# Reading a Nanobody Interface: Changes Against a YezG Family Immunity Protein

The target is an immunity protein of the YezG family, from Eubacteriales. The binder is a nanobody (VHH). Every structure and every verdict below is computed: each reflects a model's view of the interface, not a laboratory measurement. Residues are numbered sequentially along each chain.

Target sequence: MMNDKIYQLIFDAVSDFLPEEWTDLIVYLEHGEEAYSYCFYVKTHGKYIKCFDLNIPEEKLLAAFARIEKKVSTERNKLDKCWSNMTMIIDGNGNMKTDFDYTDLSRGNYHYKKAWKKKYLV

Starting nanobody, the first current lead: QVQLVESGGGLVQSGDSLRLSCTASGRPFSLLRIGWYRQAPGKRRELVADITTEGTINYADSVKGRFTISRDNTKDTVYLQMNSLKPEDTAVYYCNAFLRSEATHYWGKGTQVTVSS

Predicted starting complex, target first:
């Protein structure tokens, strides 16, 4: 299992980007051999908005994700079995849940991402 | 998926110039924020230079004035012209592409640059 401090680090890195009123935060962290894919979605006024659609300069988002990736990669490398995707879910009451997925995404992730969106962005 | 192939690395002397190339395929080149990172032995991989999809160029402070990044959209290729090379520039240089629609960074396998005294 990853160190519990990593989840606070992830939230702290993205919290300044969240709109003032939000009810749910869903963080998507995907790792592959020669690629990684990070984003988050925030539910505000009843709908989910992807982080790249929040009027945040791309540089700031990429810098925050780089800080997260550095720490997450270190913790992930300590695991006997490495997850390919982590989903971190935070509701407006501060309750946090983490789901790990070990599906092999090395041959493509298009269908996985579609299914993920249907599962989590409800 | 995006594939990145680097070329142009080698062994040169301090003060020499070298030009790296990275050819991208798999997704339209115009959708990629693309550039160069480097990693010296025992050090973190660090940004050297990149070009955003809007054409904005960013350089690390350590290479400003010596390195020039450019892209040729007709050849799906990004270049790094490295002038006034120093032993401190010795590293594996990696091409990186960021595809915003997938929120994904793709990496090449790297090309070695070695600068001798």
């Amino acid at each position: 299992m990853m160190n519990d401090k990593i989840y606070q680090l992830i939230f702290d890195a993205v919290s300044d980007f969240l709109p003032e009123e939000w009810t749910d935060l869903i963080v998507y962290l995907e790792h592959g051999e020669e690629a990684y894919s990070y984003c988050f979605y925030v539910k505000t006024h009843g709908k989910y908005i992807k982080c790249f659609d929040l009027n945040i300069p791309e540089e700031k988002l990429l810098a925050a994700f780089a800080r997260i990736e550095k720490k997450v990669s270190t913790e992930r490398n300590k695991l006997d079995k490495c997850w390919s995707n982590m989903t971190m879910i935070i509701d407006g009451n501060g309750n946090m849940k983490t789901d790990f997925d070990y599906t092999d995404l090395s041959r493509g992730n298009y269908h996985y991402k579609k299914a993920w969106k249907k599962k989590y962005l409800v | 998926q995006v594939q990145l192939v680097e070329s142009g690395g080698g062994l040169v002397q301090s003060g020499d110039s070298l030009r790296l190339s990275c050819t991208a395929s798999g997704r339209p080149f115009s959708l990629l924020r693309i550039g160069w990172y480097r990693q010296a032995p025992g050090k973190r991989r660090e940004l050297v230079a990149d070009i955003t999809t809007e054409g904005t160029i960013n350089y690390a402070d350590s290479v400003k004035g010596r390195f020039t990044i450019s892209r040729d959209n007709t050849k799906d290729t990004v270049y790094l012209q490295m002038n006034s090379l120093k032993p401190e520039d010795t590293a594996v240089y990696y091409c990186n592409a960021f595809l915003r629609s997938e929120a994904t960074h793709y990496w090449g396998k790297g090309t070695q640059v070695t600068v001798s005294s």

## 1. Mutant R33H, F98W, S101W

Three changes are made together in the starting design. In CDR1, Arg33 forms salt bridges with the target's Glu58 and Glu59 and packs against Leu62. In CDR3, Phe98 packs on the target's Phe52, Glu58 and Leu62, while Ser101 only grazes Lys50. R33H, F98W and S101W against the target: predicted unfavorable, so the current lead stays. The model finds no reliable placement for the new side chains. Histidine is mostly neutral at neutral pH, so weaker pairing with the glutamates may contribute, but the three effects cannot be separated.

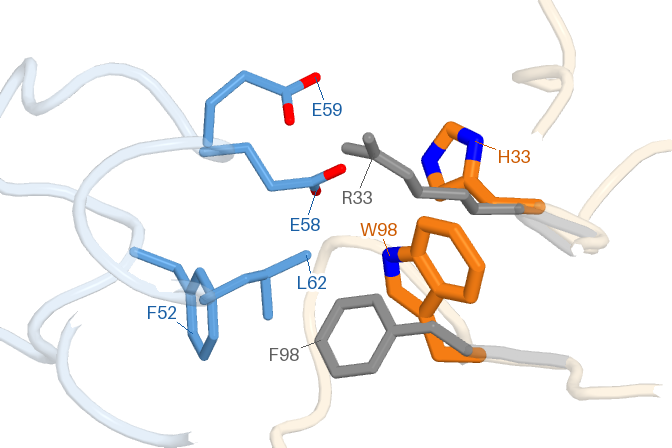
R33H and F98W, laid onto the earlier design's pose near target residues Phe52, Glu58, Glu59 and Leu62; old side chains are gray, new ones orange and the target's residues blue. The close-ups each come from a single predicted structure, whose polar contacts are dashed; the description keeps to bonds found in a majority of the models.

## 2. Mutant T104R

Thr104, in CDR3, hydrogen-bonds to the target's Ser37 and packs against it. The change replaces this small polar residue with a long, positively charged one. The T104R mutation is predicted to compromise affinity for the target, and the current lead is kept. No trustworthy set of new contacts emerges. The larger, charged side chain may fit poorly here in this version of the binder, though the contacts do not settle the matter.

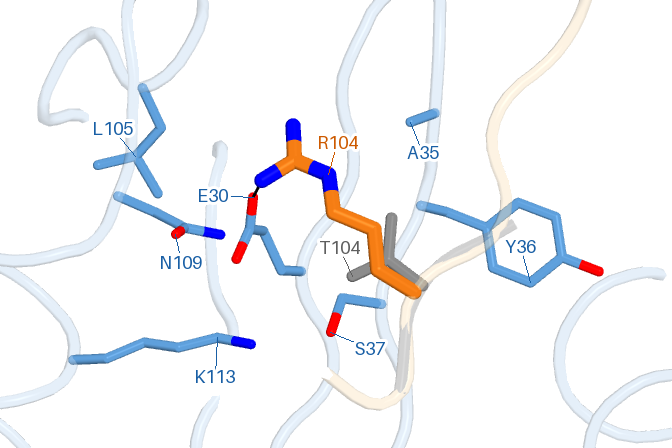
T104R, with target residues including Glu30, Ala35, Tyr36 and Ser37.

## 3. Mutant T104A

The same Thr104 now becomes alanine, which cannot make the side-chain hydrogen bond to the target's Ser37. Within the binder, the T104A change is predicted to leave affinity for the target about where it was; the lead is not replaced. Ala104 has only faint contact with the target's Tyr36 and Ser37. The threonine's hydrogen bond therefore seems to contribute little in the model.

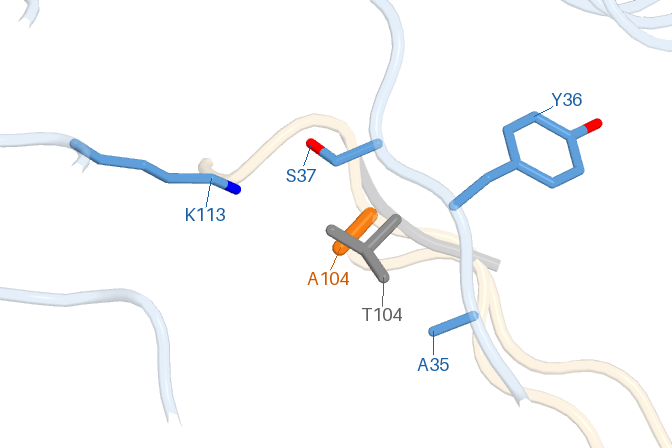
T104A, with target residues Ala35, Tyr36, Ser37 and Lys113.

## 4. Mutant R33L

Arg33 is changed alone, to leucine. In the current lead it pairs with the target's Glu58 and Glu59 and packs on Leu62. With the current lead as the baseline, R33L is predicted to lower affinity for the target, and it is set aside. The interface is no longer placed with confidence. Leucine is greasy enough to sit near Leu62 but has no charge to offer two glutamates, which is the likely reason.

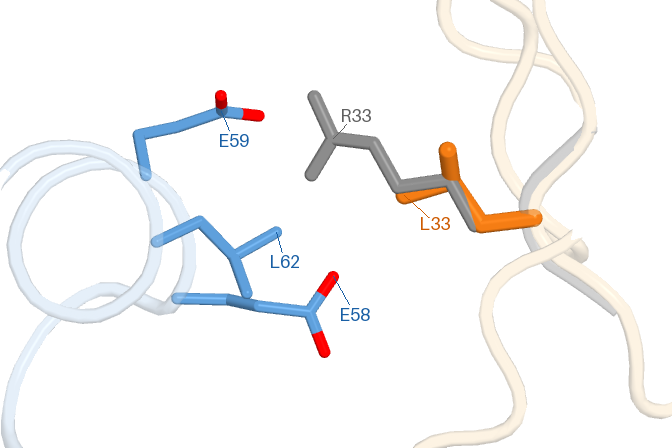
R33L, laid onto the earlier design's pose near target residues Glu58, Glu59 and Leu62.

## 5. Mutant R33N

Here Arg33 becomes asparagine, which is polar but uncharged. The residue it replaces forms the same salt bridges to the target's Glu58 and Glu59. The predicted binding call for R33N against the target is a loss, and the lead is unchanged. Again the model commits to no dependable contacts. Polarity alone probably does not make up for the missing positive charge.

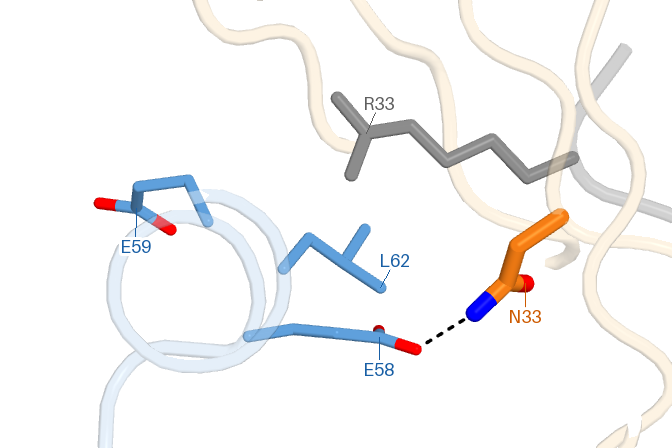
R33N, with target residues Glu58, Glu59 and Leu62.

## 6. Mutant R100H

Arg100, in CDR3, uses its side chain to hydrogen-bond to the backbone of the target's Phe52. It also packs on Phe52 and forms a salt bridge with Glu58. The change puts histidine there. Variant R100H on the binder: modelled affinity decreased relative to the current lead, which remains in place. The new side chain has no confidently assigned contacts. Histidine is shorter and mostly neutral, so it is likely a weaker partner for Glu58.

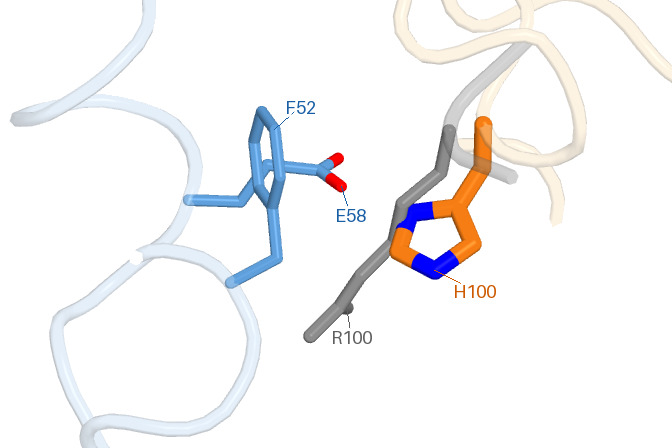
R100H, with target residues Phe52 and Glu58.

## 7. Mutant Y106W

Tyr106, near the end of CDR3, packs on the target's Ala35. The change swaps one aromatic residue for a larger one. Y106W against the target: predicted favorable, and by a large margin, so this mutant becomes the current lead. Trp106 still packs on Ala35, with no new partner listed. Its broader nonpolar surface may strengthen that packing, but the contacts alone do not explain so large a shift.

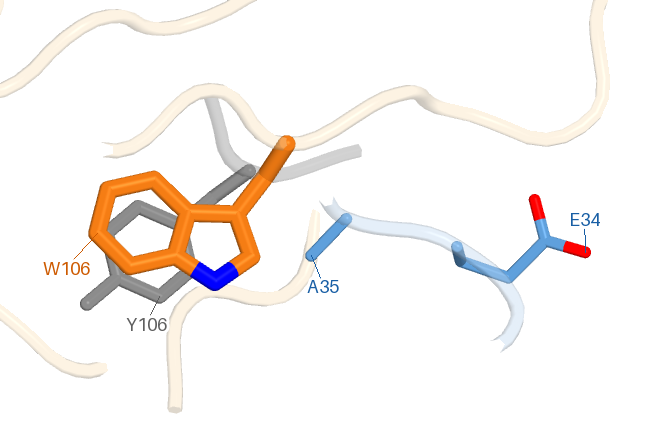
Y106W, with target residues Glu34 and Ala35.

## 8. Mutant R33D, E102S, H105L

Three changes are added to the lead carrying Trp106. Arg33 pairs with the target's Glu58 and packs on Leu62. The backbone of Glu102 hydrogen-bonds to Ser37 and Lys113. His105 shares a backbone-to-backbone hydrogen bond with Tyr36 and packs on Tyr36 and Leu62. Together, R33D, E102S and H105L are predicted to compromise affinity for the target severely; the lead stands. No credible new contacts appear. Aspartate would place negative charge beside target glutamates, a probable source of repulsion, though the trio cannot be untangled.

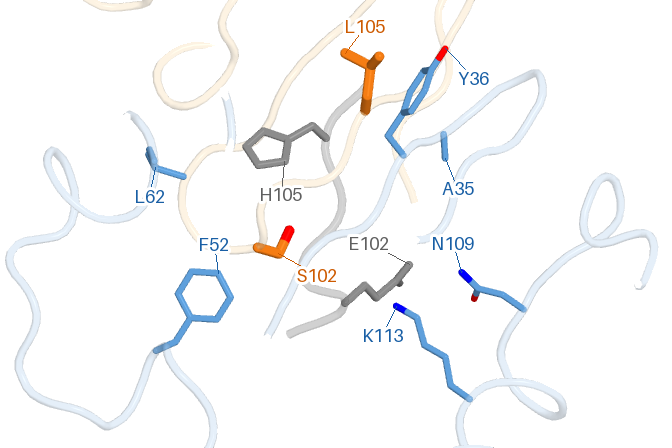
E102S and H105L, with target residues including Ala35, Tyr36, Leu62 and Lys113.

## 9. Mutant L31D, T104R, H105V

Again three changes enter the lead at once. Leu31, in CDR1, has no steady target contact. Thr104 hydrogen-bonds to and packs on the target's Ser37. His105 shares its backbone hydrogen bond with Tyr36 and packs on Tyr36 and Leu62. Within the binder, these changes are predicted to increase affinity for the target, and the triple mutant becomes the current lead.

Arg104 now forms a salt bridge with the target's Glu30 and packs on Ala35. Val105 keeps the backbone bond and the Tyr36 packing, while Asp31 still touches nothing steadily. Elsewhere, Trp107 gains packing on Ala66, Arg100 loses its packing on Phe52, and Arg44 comes near the like-charged Arg67. The new charge pair at Glu30 may help, but no single change can claim the gain, especially as T104R alone fared worse in the starting design.

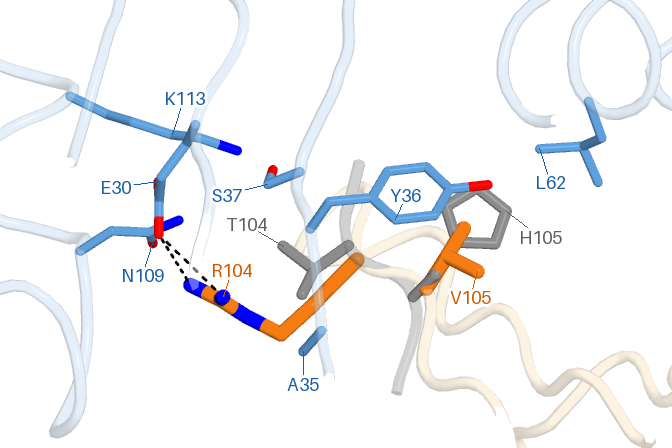
T104R and H105V, with target residues including Glu30, Ala35, Tyr36 and Ser37.

## 10. Mutant R33L, N58Q, F98R

In the new lead, Arg33 pairs with the target's Glu58 and Glu59 and packs on Glu59. Asn58, in CDR2, also packs on Glu59. Phe98 packs on Phe52, Glu58 and Leu62. All three are changed together. With the current lead as the baseline, R33L, N58Q and F98R are predicted to lower affinity sharply, and the lead is retained. The replacements have no reliable placement. Losing charge at 33 and an aromatic ring at 98 are both plausible causes.

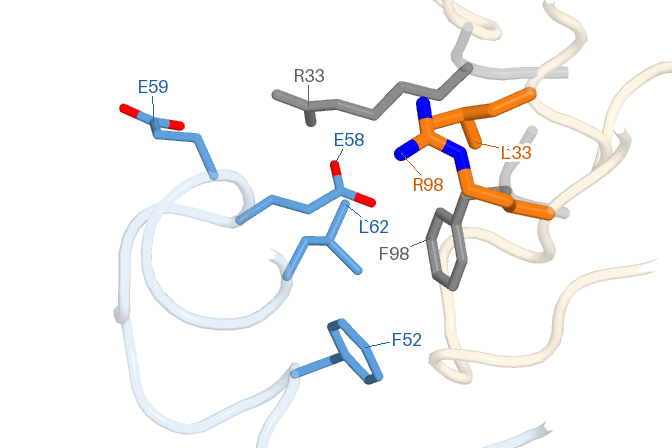
R33L and F98R, with target residues Phe52, Glu58, Glu59 and Leu62.

## 11. Mutant F98I

Phe98 is changed alone, to isoleucine. The ring it gives up packs on the target's Phe52, Glu58 and Leu62. The predicted binding call for F98I against the target is a heavy loss, and the lead does not move. No contacts can be read with confidence. Isoleucine is nonpolar but not aromatic, so greasiness by itself seems insufficient here.

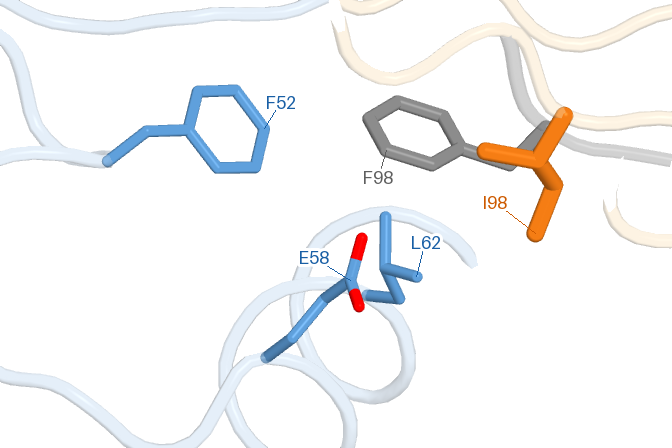
F98I, with target residues Phe52, Glu58 and Leu62.

## 12. Mutant F98Y

Phe98 now becomes tyrosine, which keeps the ring and adds a hydroxyl group. Variant F98Y on the binder: modelled affinity roughly matched to the current lead, which stays. Tyr98 still packs on the target's Glu58 and Leu62 but not on Phe52, and the backbone of Glu102 loses its hydrogen bond to Lys113. Keeping an aromatic ring probably preserves most of what this position provides.

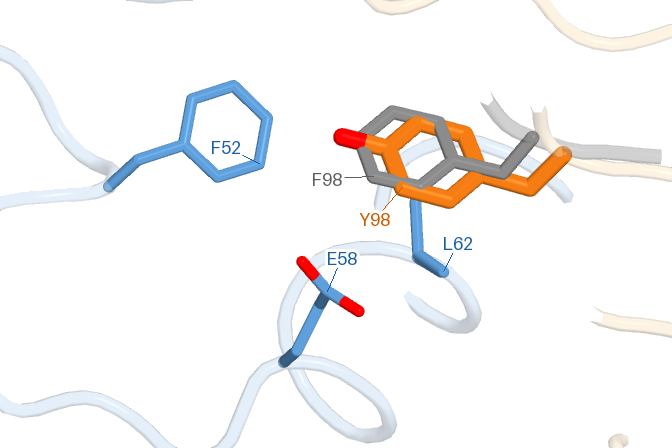
F98Y, with target residues Phe52, Glu58 and Leu62.

## 13. Mutant F98S

The change at Phe98 is to serine, small and polar, in place of the ring that packs on the target's Phe52, Glu58 and Leu62. F98S against the target: predicted strongly unfavorable, leaving the lead as it was. The model offers no firm arrangement for Ser98. Serine has neither the size nor the nonpolar surface to replace the ring, which likely accounts for the drop.

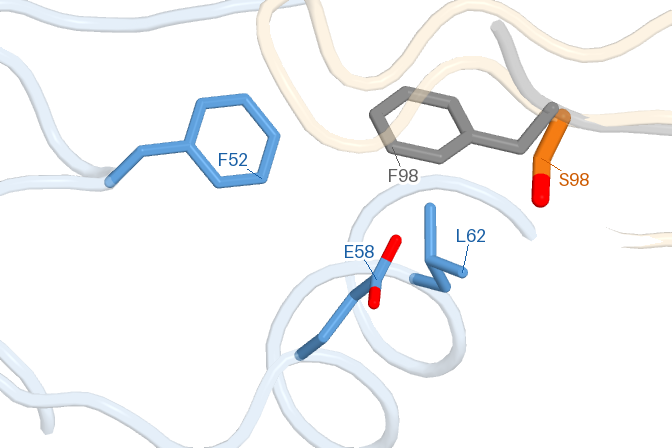
F98S, with target residues Phe52, Glu58 and Leu62.

## 14. Mutant R33N, N58L, R100W

Arg33 pairs with the target's Glu58 and Glu59, and Asn58 packs on Glu59. Arg100 hydrogen-bonds to the backbone of Phe52 and pairs with Glu58. The three changes are predicted to compromise affinity for the target greatly, so the lead holds. None of the new residues is placed convincingly. Two arginines facing acidic residues vanish at once, a likely cause, though their shares and that of N58L remain unknown.

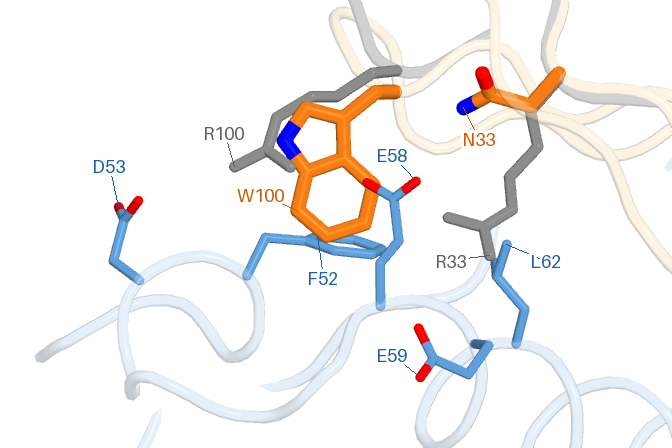
R33N and R100W, laid onto the earlier design's pose near target residues Phe52, Asp53, Glu58, Glu59 and Leu62.

## 15. Mutant R33F, N96T, V105A

Arg33 again pairs with the target's Glu58 and Glu59. Asn96, in CDR3, has no steady target contact, and Val105 packs on Tyr36 while sharing a backbone hydrogen bond with it. Within the binder, this set of changes is predicted to decrease affinity for the target by a wide margin; the lead continues. No dependable contacts replace the old ones. The lost charge at 33 is a likely contributor, but the set does not isolate it.

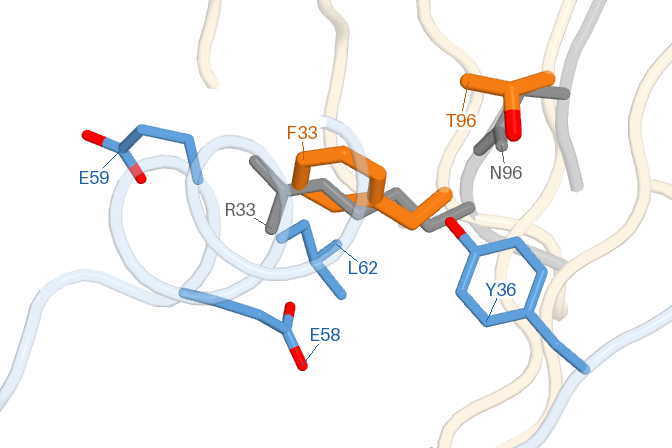
R33F and N96T, with target residues Tyr36, Glu58, Glu59 and Leu62.

## 16. Mutant R33Y

Arg33 is changed alone, to tyrosine, an aromatic residue with a polar hydroxyl. With the current lead as the baseline, R33Y is predicted to lower affinity for the target substantially, and it is not adopted. Its contacts cannot be assigned with confidence. Tyrosine brings size and some polarity but no positive charge for the target's Glu58 and Glu59, the probable shortfall.

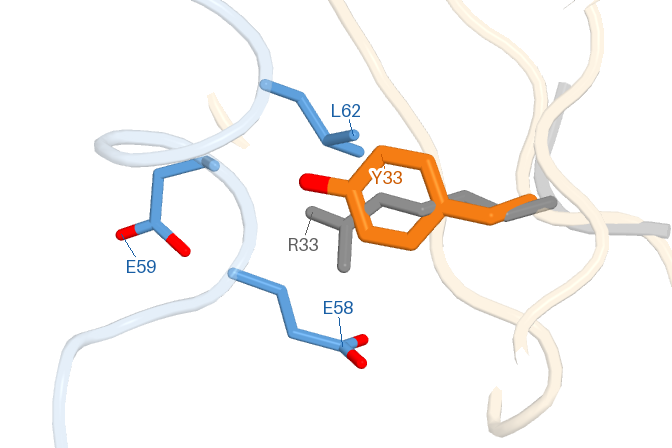
R33Y, with target residues Glu58, Glu59 and Leu62.

## 17. Mutant A103S

Ala103, in CDR3, hydrogen-bonds through its backbone to the target's Ser37 and packs on Phe52. The change adds a hydroxyl group. The predicted binding call for A103S against the target is essentially no change, and the lead is kept. Ser103 retains the bond to Ser37, gains a backbone-to-backbone bond with Tyr38 and a hydrogen bond to Lys50, but no longer packs on Phe52. The polar gains may simply offset the lost nonpolar contact.

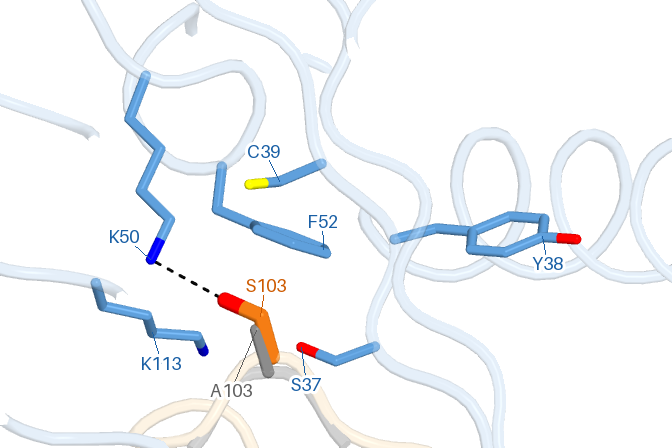
A103S, with target residues including Ser37, Tyr38, Lys50 and Phe52.

## 18. Mutant A103L

Ala103 now becomes leucine, a larger nonpolar residue, from the same starting contacts with the target's Ser37 and Phe52. Variant A103L on the binder: modelled affinity increased greatly relative to the current lead, which it replaces. Leu103 keeps both contacts. Elsewhere, Tyr37 packs on Ala63, Arg45 packs on Ala66 and Trp107 hydrogen-bonds to Glu69, while Glu102 loses its bond to Lys113. More nonpolar surface facing Phe52 is a reasonable partial explanation.

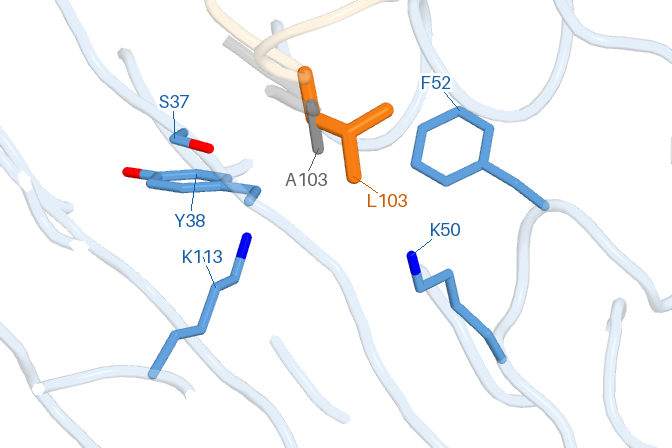
A103L, with target residues including Ser37, Tyr38, Lys50 and Phe52.

## The Final Design

The last lead is the best overall, predicted to be far better than the start. It carries L31D, A103L, T104R, H105V and Y106W.

Final nanobody: QVQLVESGGGLVQSGDSLRLSCTASGRPFSDLRIGWYRQAPGKRRELVADITTEGTINYADSVKGRFTISRDNTKDTVYLQMNSLKPEDTAVYYCNAFLRSELRVWWGKGTQVTVSS

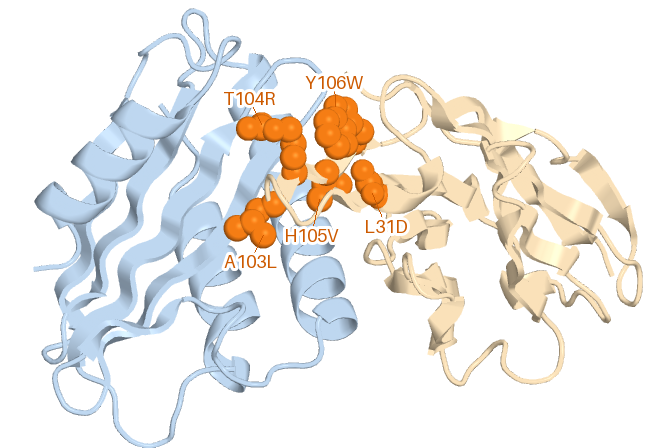
The whole final complex, with the target pale blue, the binder pale orange and the side chains that differ from the start shown as orange spheres.

## What This Target Wants from a Binder

The predictions favor positive charge facing the target's acidic helix. Arg33 meets Glu58 and Glu59, and every replacement tried there, whether neutral, nonpolar, aromatic or acidic, accompanies a loss; leucine, asparagine and tyrosine do so alone. Arg100 also looks worth keeping: histidine alone does worse, while tryptophan was tried only in company.

Position 98 calls for an aromatic ring beside Phe52 and Leu62. Phenylalanine and tyrosine score alike, isoleucine and serine fail, and tryptophan remains unresolved because it never appeared alone. At 103, the predictions favor the larger nonpolar leucine over alanine or serine. At 106, they favor tryptophan over tyrosine against Ala35.

Position 104 depends on its surroundings. Alanine is tolerated, and arginine can reach Glu30, but its benefit appears only alongside other changes. Valine at 105 keeps the backbone link to Tyr36, again with its own contribution unproven.

What to avoid, then, is removing the arginines at 33 and 100 or the ring at 98. Arg44 and Arg45 deserve attention too: both lie near like-charged target residues, Arg67 and Lys70, though Arg45 also pairs with Glu69, and neither was varied.